Researcher: What kind of surface does the binder cover on this target, an ArsR family transcriptional regulator from Gammaproteobacteria? The sequence shown may be only one domain of it.
Target sequence: MTDISPSVDAVFGSRTAGQVMLFLEHYGEAHGRQIARAFDIPASMVHKQLKRLESGGLIVGRDVGRTRVFTWNPRSQTAKHLRLFLRAELDALPEDVIDRYFHERNRPRATGKPVEYVDGQKSTP
Starting minibinder, 86 residues: SLLRRLARMLRYLIILAGLIRSLRAEAERRRAAREARRAAGEEDDDDDDDDDEWFAETYARAARASRELGRRELRELRREARRVLQ

Predicted structure:
């Protein structure tokens, strides 16, 4: 059982819901296959949670090529409070847990530049 | 230190309280909007009901988690105080 944050799982009622939200807050944006791969869970379970969040107005999706990329909805006050909660949970995680599940750290948001999807390149500043 | 642990717990509970209030407000807004549509004779599908329920259920879970965290920390503080008094 890979329970990253018991508090998050308890609040959202499922481990998959917690994983989706923690991943999305950590990276700022994501698509379902990234999340499914990061936590080794079926893509259909991730899609169900993303659909729920999108239908509820908490995240917004945009098609980028053949992939739907999701971000938090900046117009949602509930999403703002969710992000504060998720950020507090992420900040409390041990560094080894972060390294294990959020291995794609080559997507920094320093200076506000988006990370480019460069073929096979992973770098840290 | 005990003070640092209490401060972290209080900050976390304050964050949870903000989330709880927001989830409750969202659930109420969605319920009011659904009732207004129904009164106007417009009935949408069941997807709106599922979204409203999710917010209400998440509100209830967050409130429960906040109470459980408070109880657990109180138990640990009492246990520590009892050890000191032995």
């Amino acid at each position: 059982m890979t329970d990253i944050s018991p508090s998050v799982d308890a609040v959202f009622g499922s481990r998959t819901a917690g994983q989706v939200m923690l991943f999305l807050e950590h990276y700022g944006e994501a698509h379902g296959r990234q999340i499914a791969r990061a936590f080794d869970i079926p893509a259909s379970m991730v899609h169900k949670q993303l659909k729920r969040l999108e239908s509820g107005g908490l995240i917004v999706g945009r098609d980028v090529g053949r992939t739907r990329v999701f971000t938090w909805n900046p117009r949602s006050q509930t999403a703002k409070h969710l992000r504060l909660f998720l950020r507090a949970e992420l900040d409390a995680l041990p560094e080894d847990v972060i390294d294990r599940y959020f291995h794609e750290r080559n997507r920094p948001r320093a200076t506000g530049k988006p990370v480019e999807y460069v073929d096979g390149q992973k770098s840290t500043p | 230190s005990l003070l640092r642990r209490l401060a972290r717990m209080l900050r976390y509970l304050i964050i949870l309280a903000g989330l709880i209030r927001s989830l409750r407000a969202e659930a109420e807004r969605r319920r009011a909007a659904r009732e207004a549509r129904r009164a106007a004779g417009e009935e949408d599908d069941d997807d709106d009901d599922d979204d409203d329920e999710w917010f209400a259920e998440t509100y209830a879970r967050a409130a429960r988690a906040s109470r459980e965290l408070g109880r657990r920390e109180l138990r640990e503080l009492r246990r520590e105080a009892r050890r000191v008094l032995q």

Modeller: It is mostly helical and largely greasy, with polar and charged residues around the edges. Two binder helices lie on it. From helix 1, Y12, I15, L16 and L19 pack around the target's F85, with L82, L84 and H81 close by, and Y12 also hydrogen-bonds to the target's E89. Further along, S22 and L23 meet T78, and R30 reaches G56. From helix 2, D51, W54 and F55 cover the target's stretch from R52 to L58, while T58, R61 and A62 sit over A10 to G13. The structures here, and every verdict on binding, come from computed interface scores, not from experiments.

Researcher: The first candidate has one replacement, A to R at position 7 in helix 1. Is it predicted to strengthen or weaken binding to the target?

Modeller: Neither; predicted binding stays about the same, and the starting design remains the incumbent. A7 has no steady contact with the target, and R7 finds none either. The added positive charge probably sits too far from the target to matter.

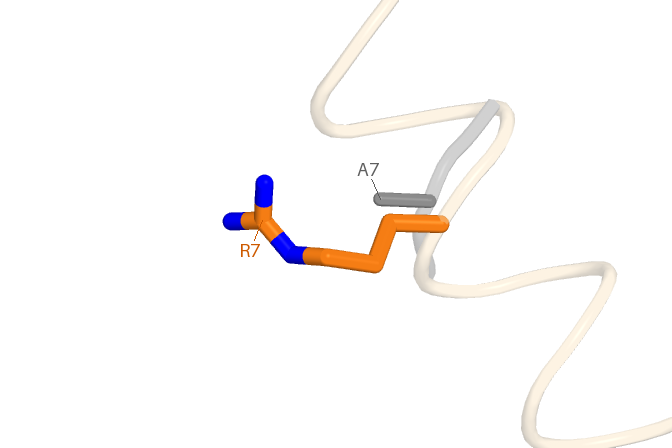
A to R at position 7, with the old side chain in gray and the new one in orange; no target residue, which would be blue, is close enough to be drawn. Only one of the repeated predictions is pictured each time, with dashes for its possible hydrogen bonds; the discussion ignores those that don't recur across predictions.

Researcher: The next candidate combines G to K at position 18, R to K at position 29 and A to Y at position 62. Does this compromise recognition of the target?

Modeller: Yes, severely, by prediction: the model no longer places the binder with any confidence, so the incumbent stays. G18 only grazes the target's H81, R29 has no steady contact, and A62 packs on V11. Two small residues facing the target become much larger, so crowding is a possible reason. The three replacements come together, though, and none can be blamed alone.

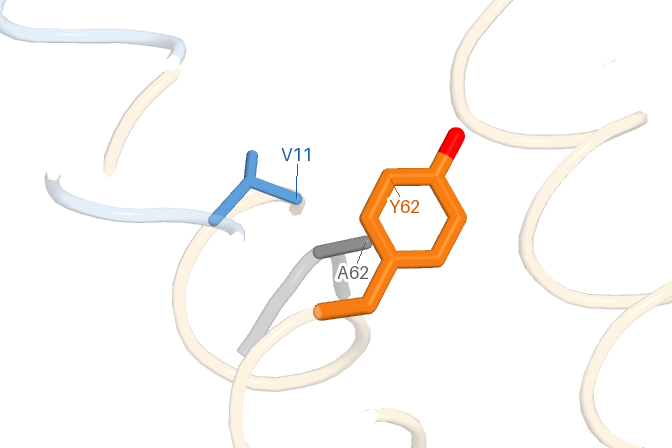
A to Y at position 62, beside the target's V11.

Researcher: Now Y to F at position 12, L to R at position 23 and R to V at position 30, all in helix 1. Which way does predicted binding move?

Modeller: Sharply downward, again with no trustworthy placement of the binder. The incumbent is kept. In it, Y12 packs on the target's F85 and E89 and hydrogen-bonds to E89, L23 packs on T78, and R30 hydrogen-bonds to the backbone of G56. F12 lacks the hydroxyl and V30 cannot hydrogen-bond through its side chain, so lost polar contacts may contribute. The trio cannot be untangled.

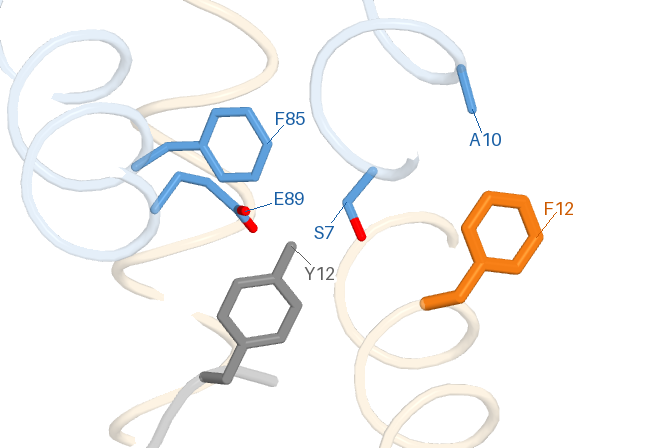
Y to F at position 12, laid onto the earlier design's pose, with the target's S7, A10, F85 and E89.

Researcher: What is the effect of R to G at position 8 on affinity?

Modeller: Predicted affinity increases, and G8 is carried forward into the incumbent. The contacts don't explain it: neither R8 nor G8 has a steady one with the target.

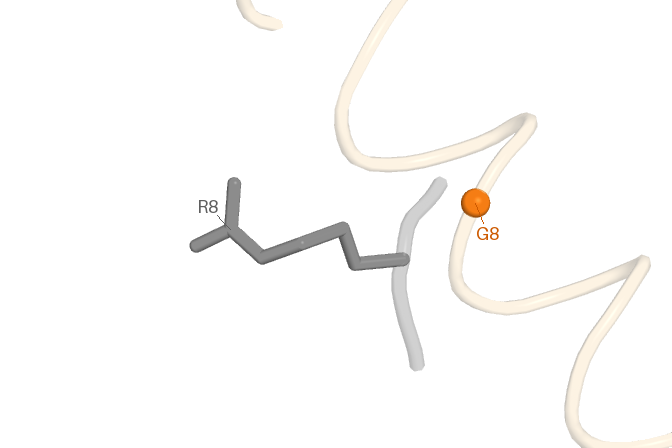
R to G at position 8; no target residue is close enough to be drawn.

Researcher: On that background, take L to M at position 19 with E to L at position 26. Is this pair predicted to strengthen or weaken binding?

Modeller: To strengthen it, so M19 and L26 both join the incumbent. L19 packs on the target's H81, L82 and F85; M19 keeps the last two and exchanges H81 for V11. E26 makes only slight contact with G56 and T78, whereas L26 packs on L58 and T78. Elsewhere, D51 gains a salt bridge with the target's R52, while R30 loses its contacts with G56. More greasy contact at position 26 may help, but the pair doesn't show which replacement matters.

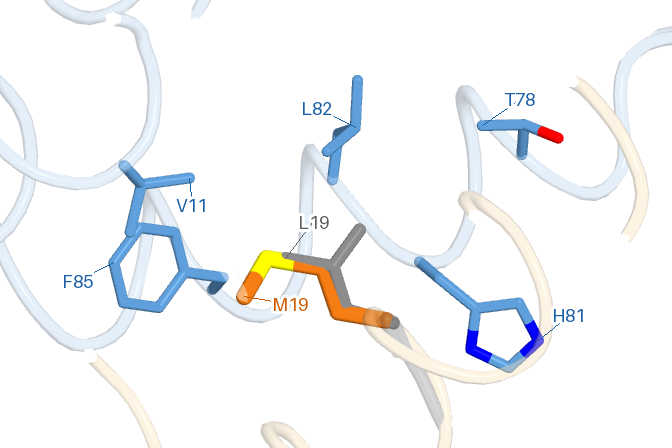
L to M at position 19, with the target's V11, T78, H81, L82 and F85.

Researcher: Then try position 26 alone, L back to E. Does that compromise recognition?

Modeller: No, predicted recognition is essentially unaffected, and the incumbent keeps L26. E26 loses the packing on the target's L58 and only brushes T78. Meanwhile W54 picks up packing on L58, which may compensate. So leucine at position 26 is not clearly the source of the previous gain.

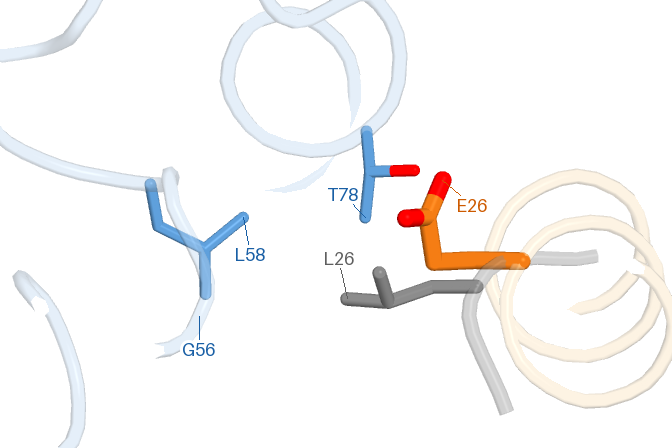
L to E at position 26, with the target's G56, L58 and T78.

Researcher: In helix 2, F to N at position 55. What direction does binding take?

Modeller: Steeply downward in the predictions, with no reliable pose, so F55 stays in the incumbent. F55 packs on the target's R52, G56 and L58. Asparagine is smaller and polar, and probably cannot replace that broad aromatic contact.

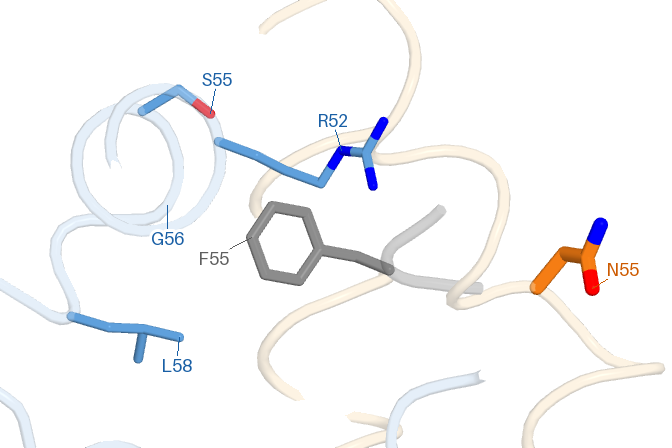
F to N at position 55, laid onto the earlier design's pose, with the target's R52, S55, G56 and L58.

Researcher: The next candidate pairs L to I at position 26 with D to G at position 51. How does affinity respond?

Modeller: Predicted affinity falls heavily, and neither replacement is kept. I26 packs on the target's L58 and T78 just as L26 does. D51 has a salt bridge with R52 and a hydrogen bond to S55; G51 barely reaches R52. F55 also loses its packing on R52. Glycine tends to loosen a helix, which may be part of the trouble, but the two replacements are not tested apart.

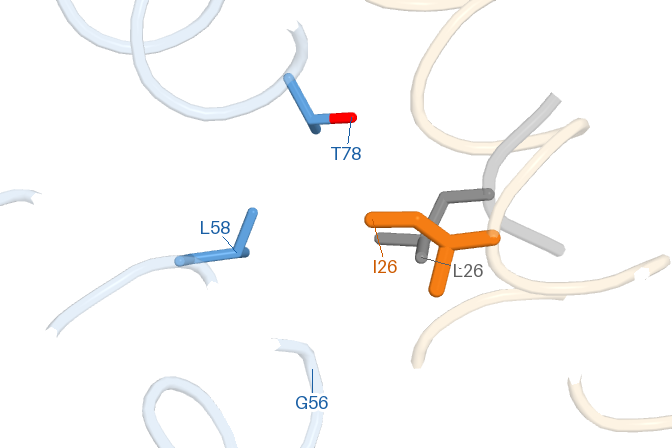
L to I at position 26, with the target's G56, L58 and T78.

Researcher: T to V at position 58, a replacement of similar size. Is it predicted to strengthen or weaken binding?

Modeller: To weaken it, plainly but not drastically; the incumbent stands. V58 still packs on the target's F12, as T58 does. The differences lie in its neighbors: W54 loses packing on L53, and R61 loses a hydrogen bond to the backbone of F12. That missing hydrogen bond is a plausible reason.

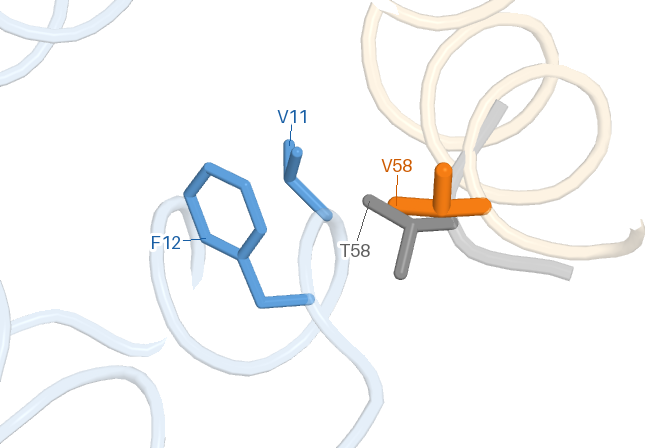
T to V at position 58, with the target's V11 and F12.

Researcher: And T to L at the same position 58. Does the larger side chain compromise recognition?

Modeller: No, predicted recognition holds about level, though without a gain, so T58 remains. L58 packs on the target's F12 and adds V11. W54 again loses L53, and R61 gives up its packing on V11, but R61's hydrogen bond to F12 is not among the losses. The extra greasy contact probably balances what goes missing.

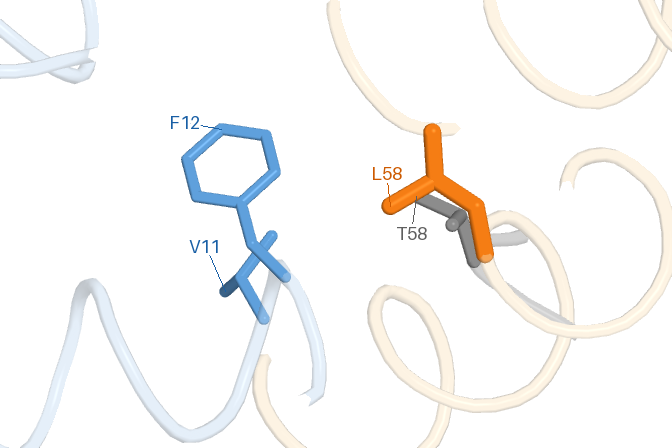
T to L at position 58, with the target's V11 and F12.

Researcher: Further along helix 2, A to F at position 65. Which way does binding go?

Modeller: Upward, by prediction, and F65 enters the incumbent. A65 barely meets the target's V11, while F65 packs on both S7 and V11. As this is a single replacement, the gain belongs to it, and the larger aromatic surface is the likely reason.

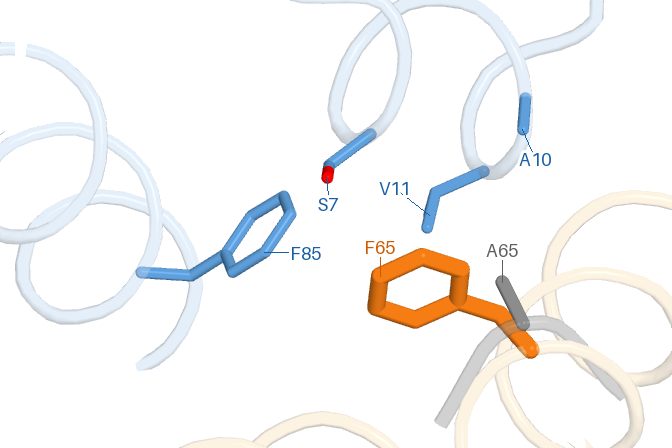
A to F at position 65, with the target's S7, A10, V11 and F85.

Researcher: Does an aromatic also suit position 61? Evaluate R to F there.

Modeller: Predicted affinity drops by a large margin, and R61 is retained. R61 hydrogen-bonds to the backbone of the target's V11 and F12 and packs on V11 and G13. F61 keeps only the packing on G13. A phenylalanine side chain cannot make those hydrogen bonds, which likely accounts for much of the loss.

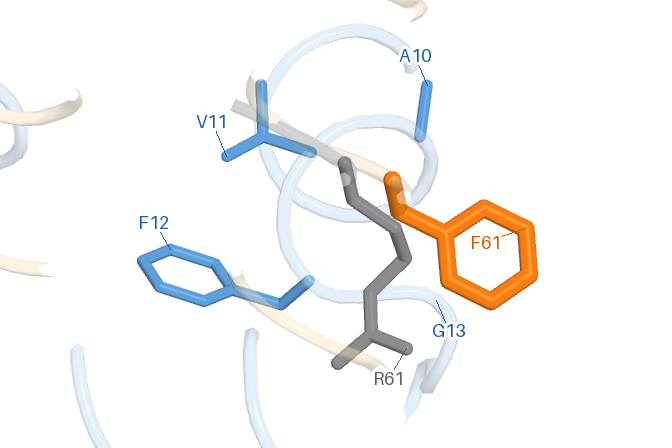
R to F at position 61, with the target's A10, V11, F12 and G13.

Researcher: Back in helix 1, a triple: M to L at position 19, L to T at position 23 and R to Q at position 30. Stronger or weaker?

Modeller: Weaker, according to the predictions, so all three are left out. L19 regains packing on the target's H81 and keeps L82 and F85. Q30 still hydrogen-bonds to the backbone of S55, as R30 does. L23 lightly touches T78 and L82, and T23 touches only T78. Threonine's smaller greasy surface may hurt, but the triple doesn't isolate it.

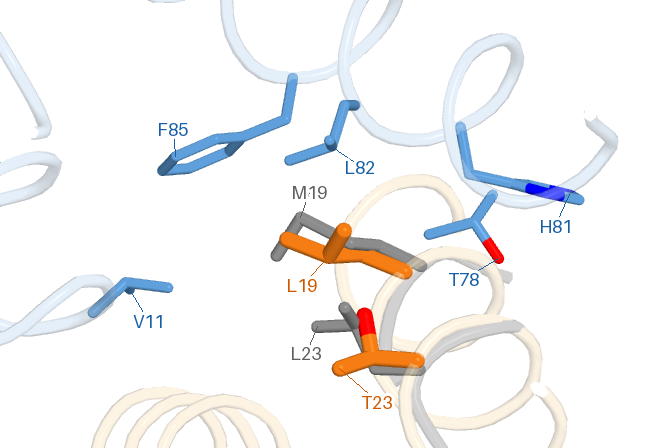
M to L at position 19 and L to T at position 23, with the target's V11, T78, H81, L82 and F85.

Researcher: M to L at position 19 again, this time with W to Y at position 54. Is recognition compromised?

Modeller: No, it is predicted to stay about the same, and the incumbent keeps M19 and W54. L19 again adds H81. Y54 retains W54's hydrogen bond to the backbone of the target's F12 and its packing on F12 and R52, but loses L53. Both are aromatic, which may be why the exchange is tolerated.

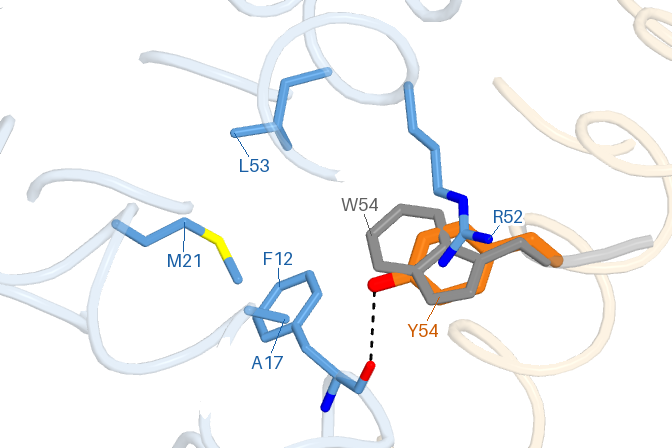
W to Y at position 54, with the target's F12, A17, M21, R52 and L53.

Researcher: What direction does R to L at position 67, in helix 2, give?

Modeller: No directional change is predicted, and R67 stays. Neither side chain has a steady contact with the target, so losing the charge there probably has little to act on.

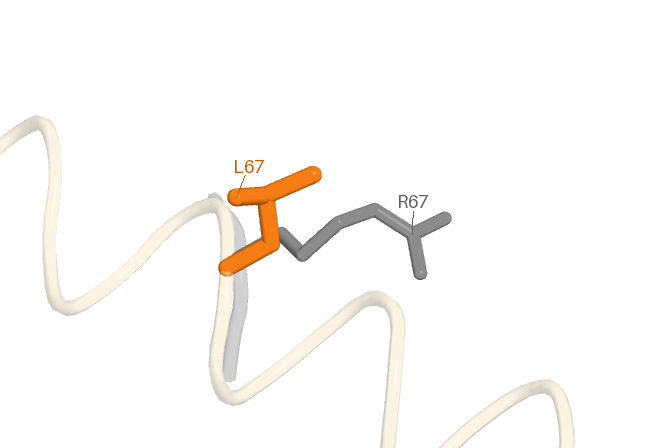
R to L at position 67; no target residue is close enough to be drawn.

Researcher: Position 65 once more, F to Y. What happens to affinity?

Modeller: No discernible effect is predicted, so F65 stays. Y65 packs on the target's S7 and V11 as F65 does, and adds a hydrogen bond to S7. That extra bond brings no visible benefit; the shared aromatic packing probably matters more.

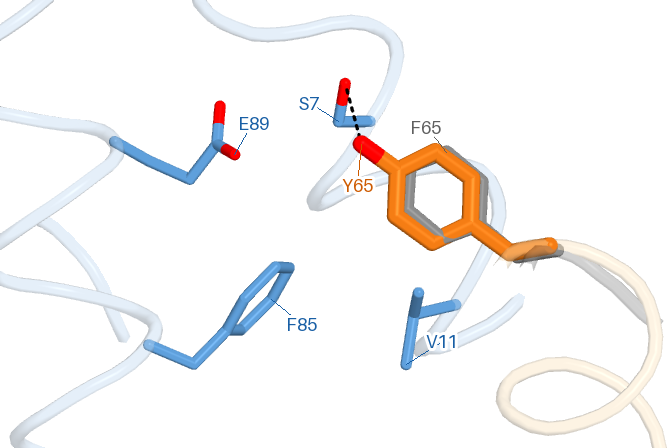
F to Y at position 65, with the target's S7, V11, F85 and E89.

Researcher: Another triple: I to V at position 20, D to A at position 51 and L to T at position 69. Is it predicted to strengthen or weaken binding?

Modeller: To strengthen it, and all three replacements are carried forward. Positions 20 and 69 have no steady contact before or after. A51 gives up D51's salt bridge with the target's R52 and its hydrogen bond to S55, keeping only faint touches. Elsewhere M19 adds packing on V11, L23 packs on L82, and R30 gains a hydrogen bond to S55. Those gains may outweigh the loss, but the contacts don't say which replacement brings them.

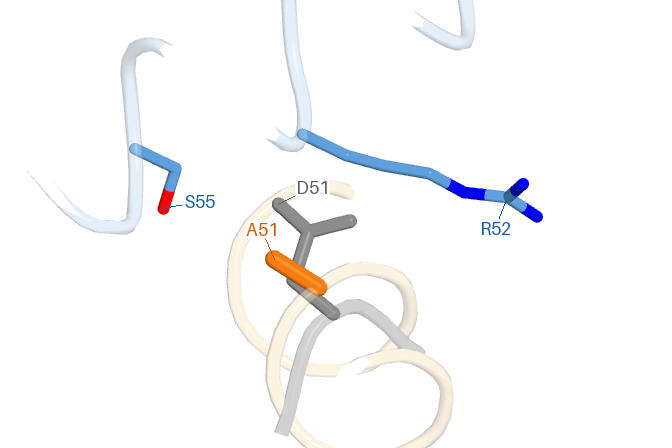
D to A at position 51, with the target's R52 and S55.

Researcher: Which design stands as the overall best?

Modeller: This last incumbent, predicted to bind far better than the start. It carries G8, M19, V20, L26, A51, F65 and T69.
Best design: SLLRRLAGMLRYLIILAGMVRSLRALAERRRAAREARRAAGEEDDDDDDDADEWFAETYARAARFSRETGRRELRELRREARRVLQ

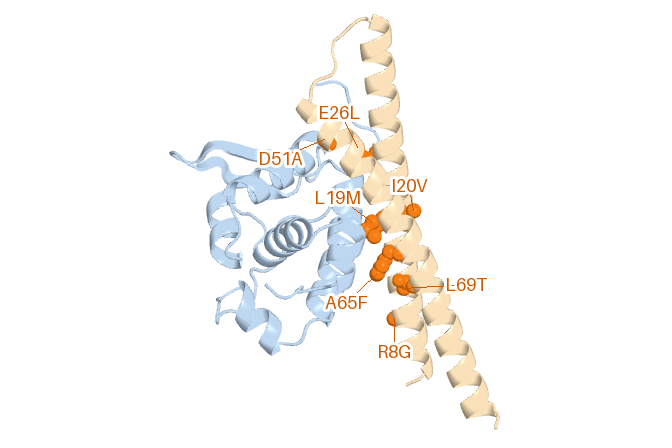
The whole final complex, with the target in pale blue, the binder in pale orange and the side chains that differ from the start as orange spheres.

Researcher: So what does this target want from a binder?

Modeller: The predictions favor greasy and aromatic side chains over its greasy patches, with a few well-placed polar groups. In helix 2, position 55 needs a broad aromatic; asparagine there is very costly. Position 65 rewards phenylalanine, and tyrosine does as well. Position 54 seems to accept tryptophan or tyrosine, though tyrosine is tried only alongside L19. Position 61 should stay arginine, to reach the backbone of the target's V11 and F12. Position 58 takes threonine or leucine, but valine is worse.

In helix 1, Y12, I15, L16 and M19 gather around the target's F85. Methionine or leucine looks workable at position 19, though it is never changed alone. Position 26 tolerates leucine or glutamate. Y12, L23 and R30 are worth keeping as a precaution, since they change only in groups that do worse.

What to avoid is trading a large contact residue for a small polar one, or R61 for a side chain that cannot hydrogen-bond. More tentatively, avoid bulk at positions 18 and 62, and glycine at position 51, where alanine appears in a better candidate. Positions 7 and 67, away from the target, matter little, yet glycine at position 8 helps for reasons the contacts don't reveal.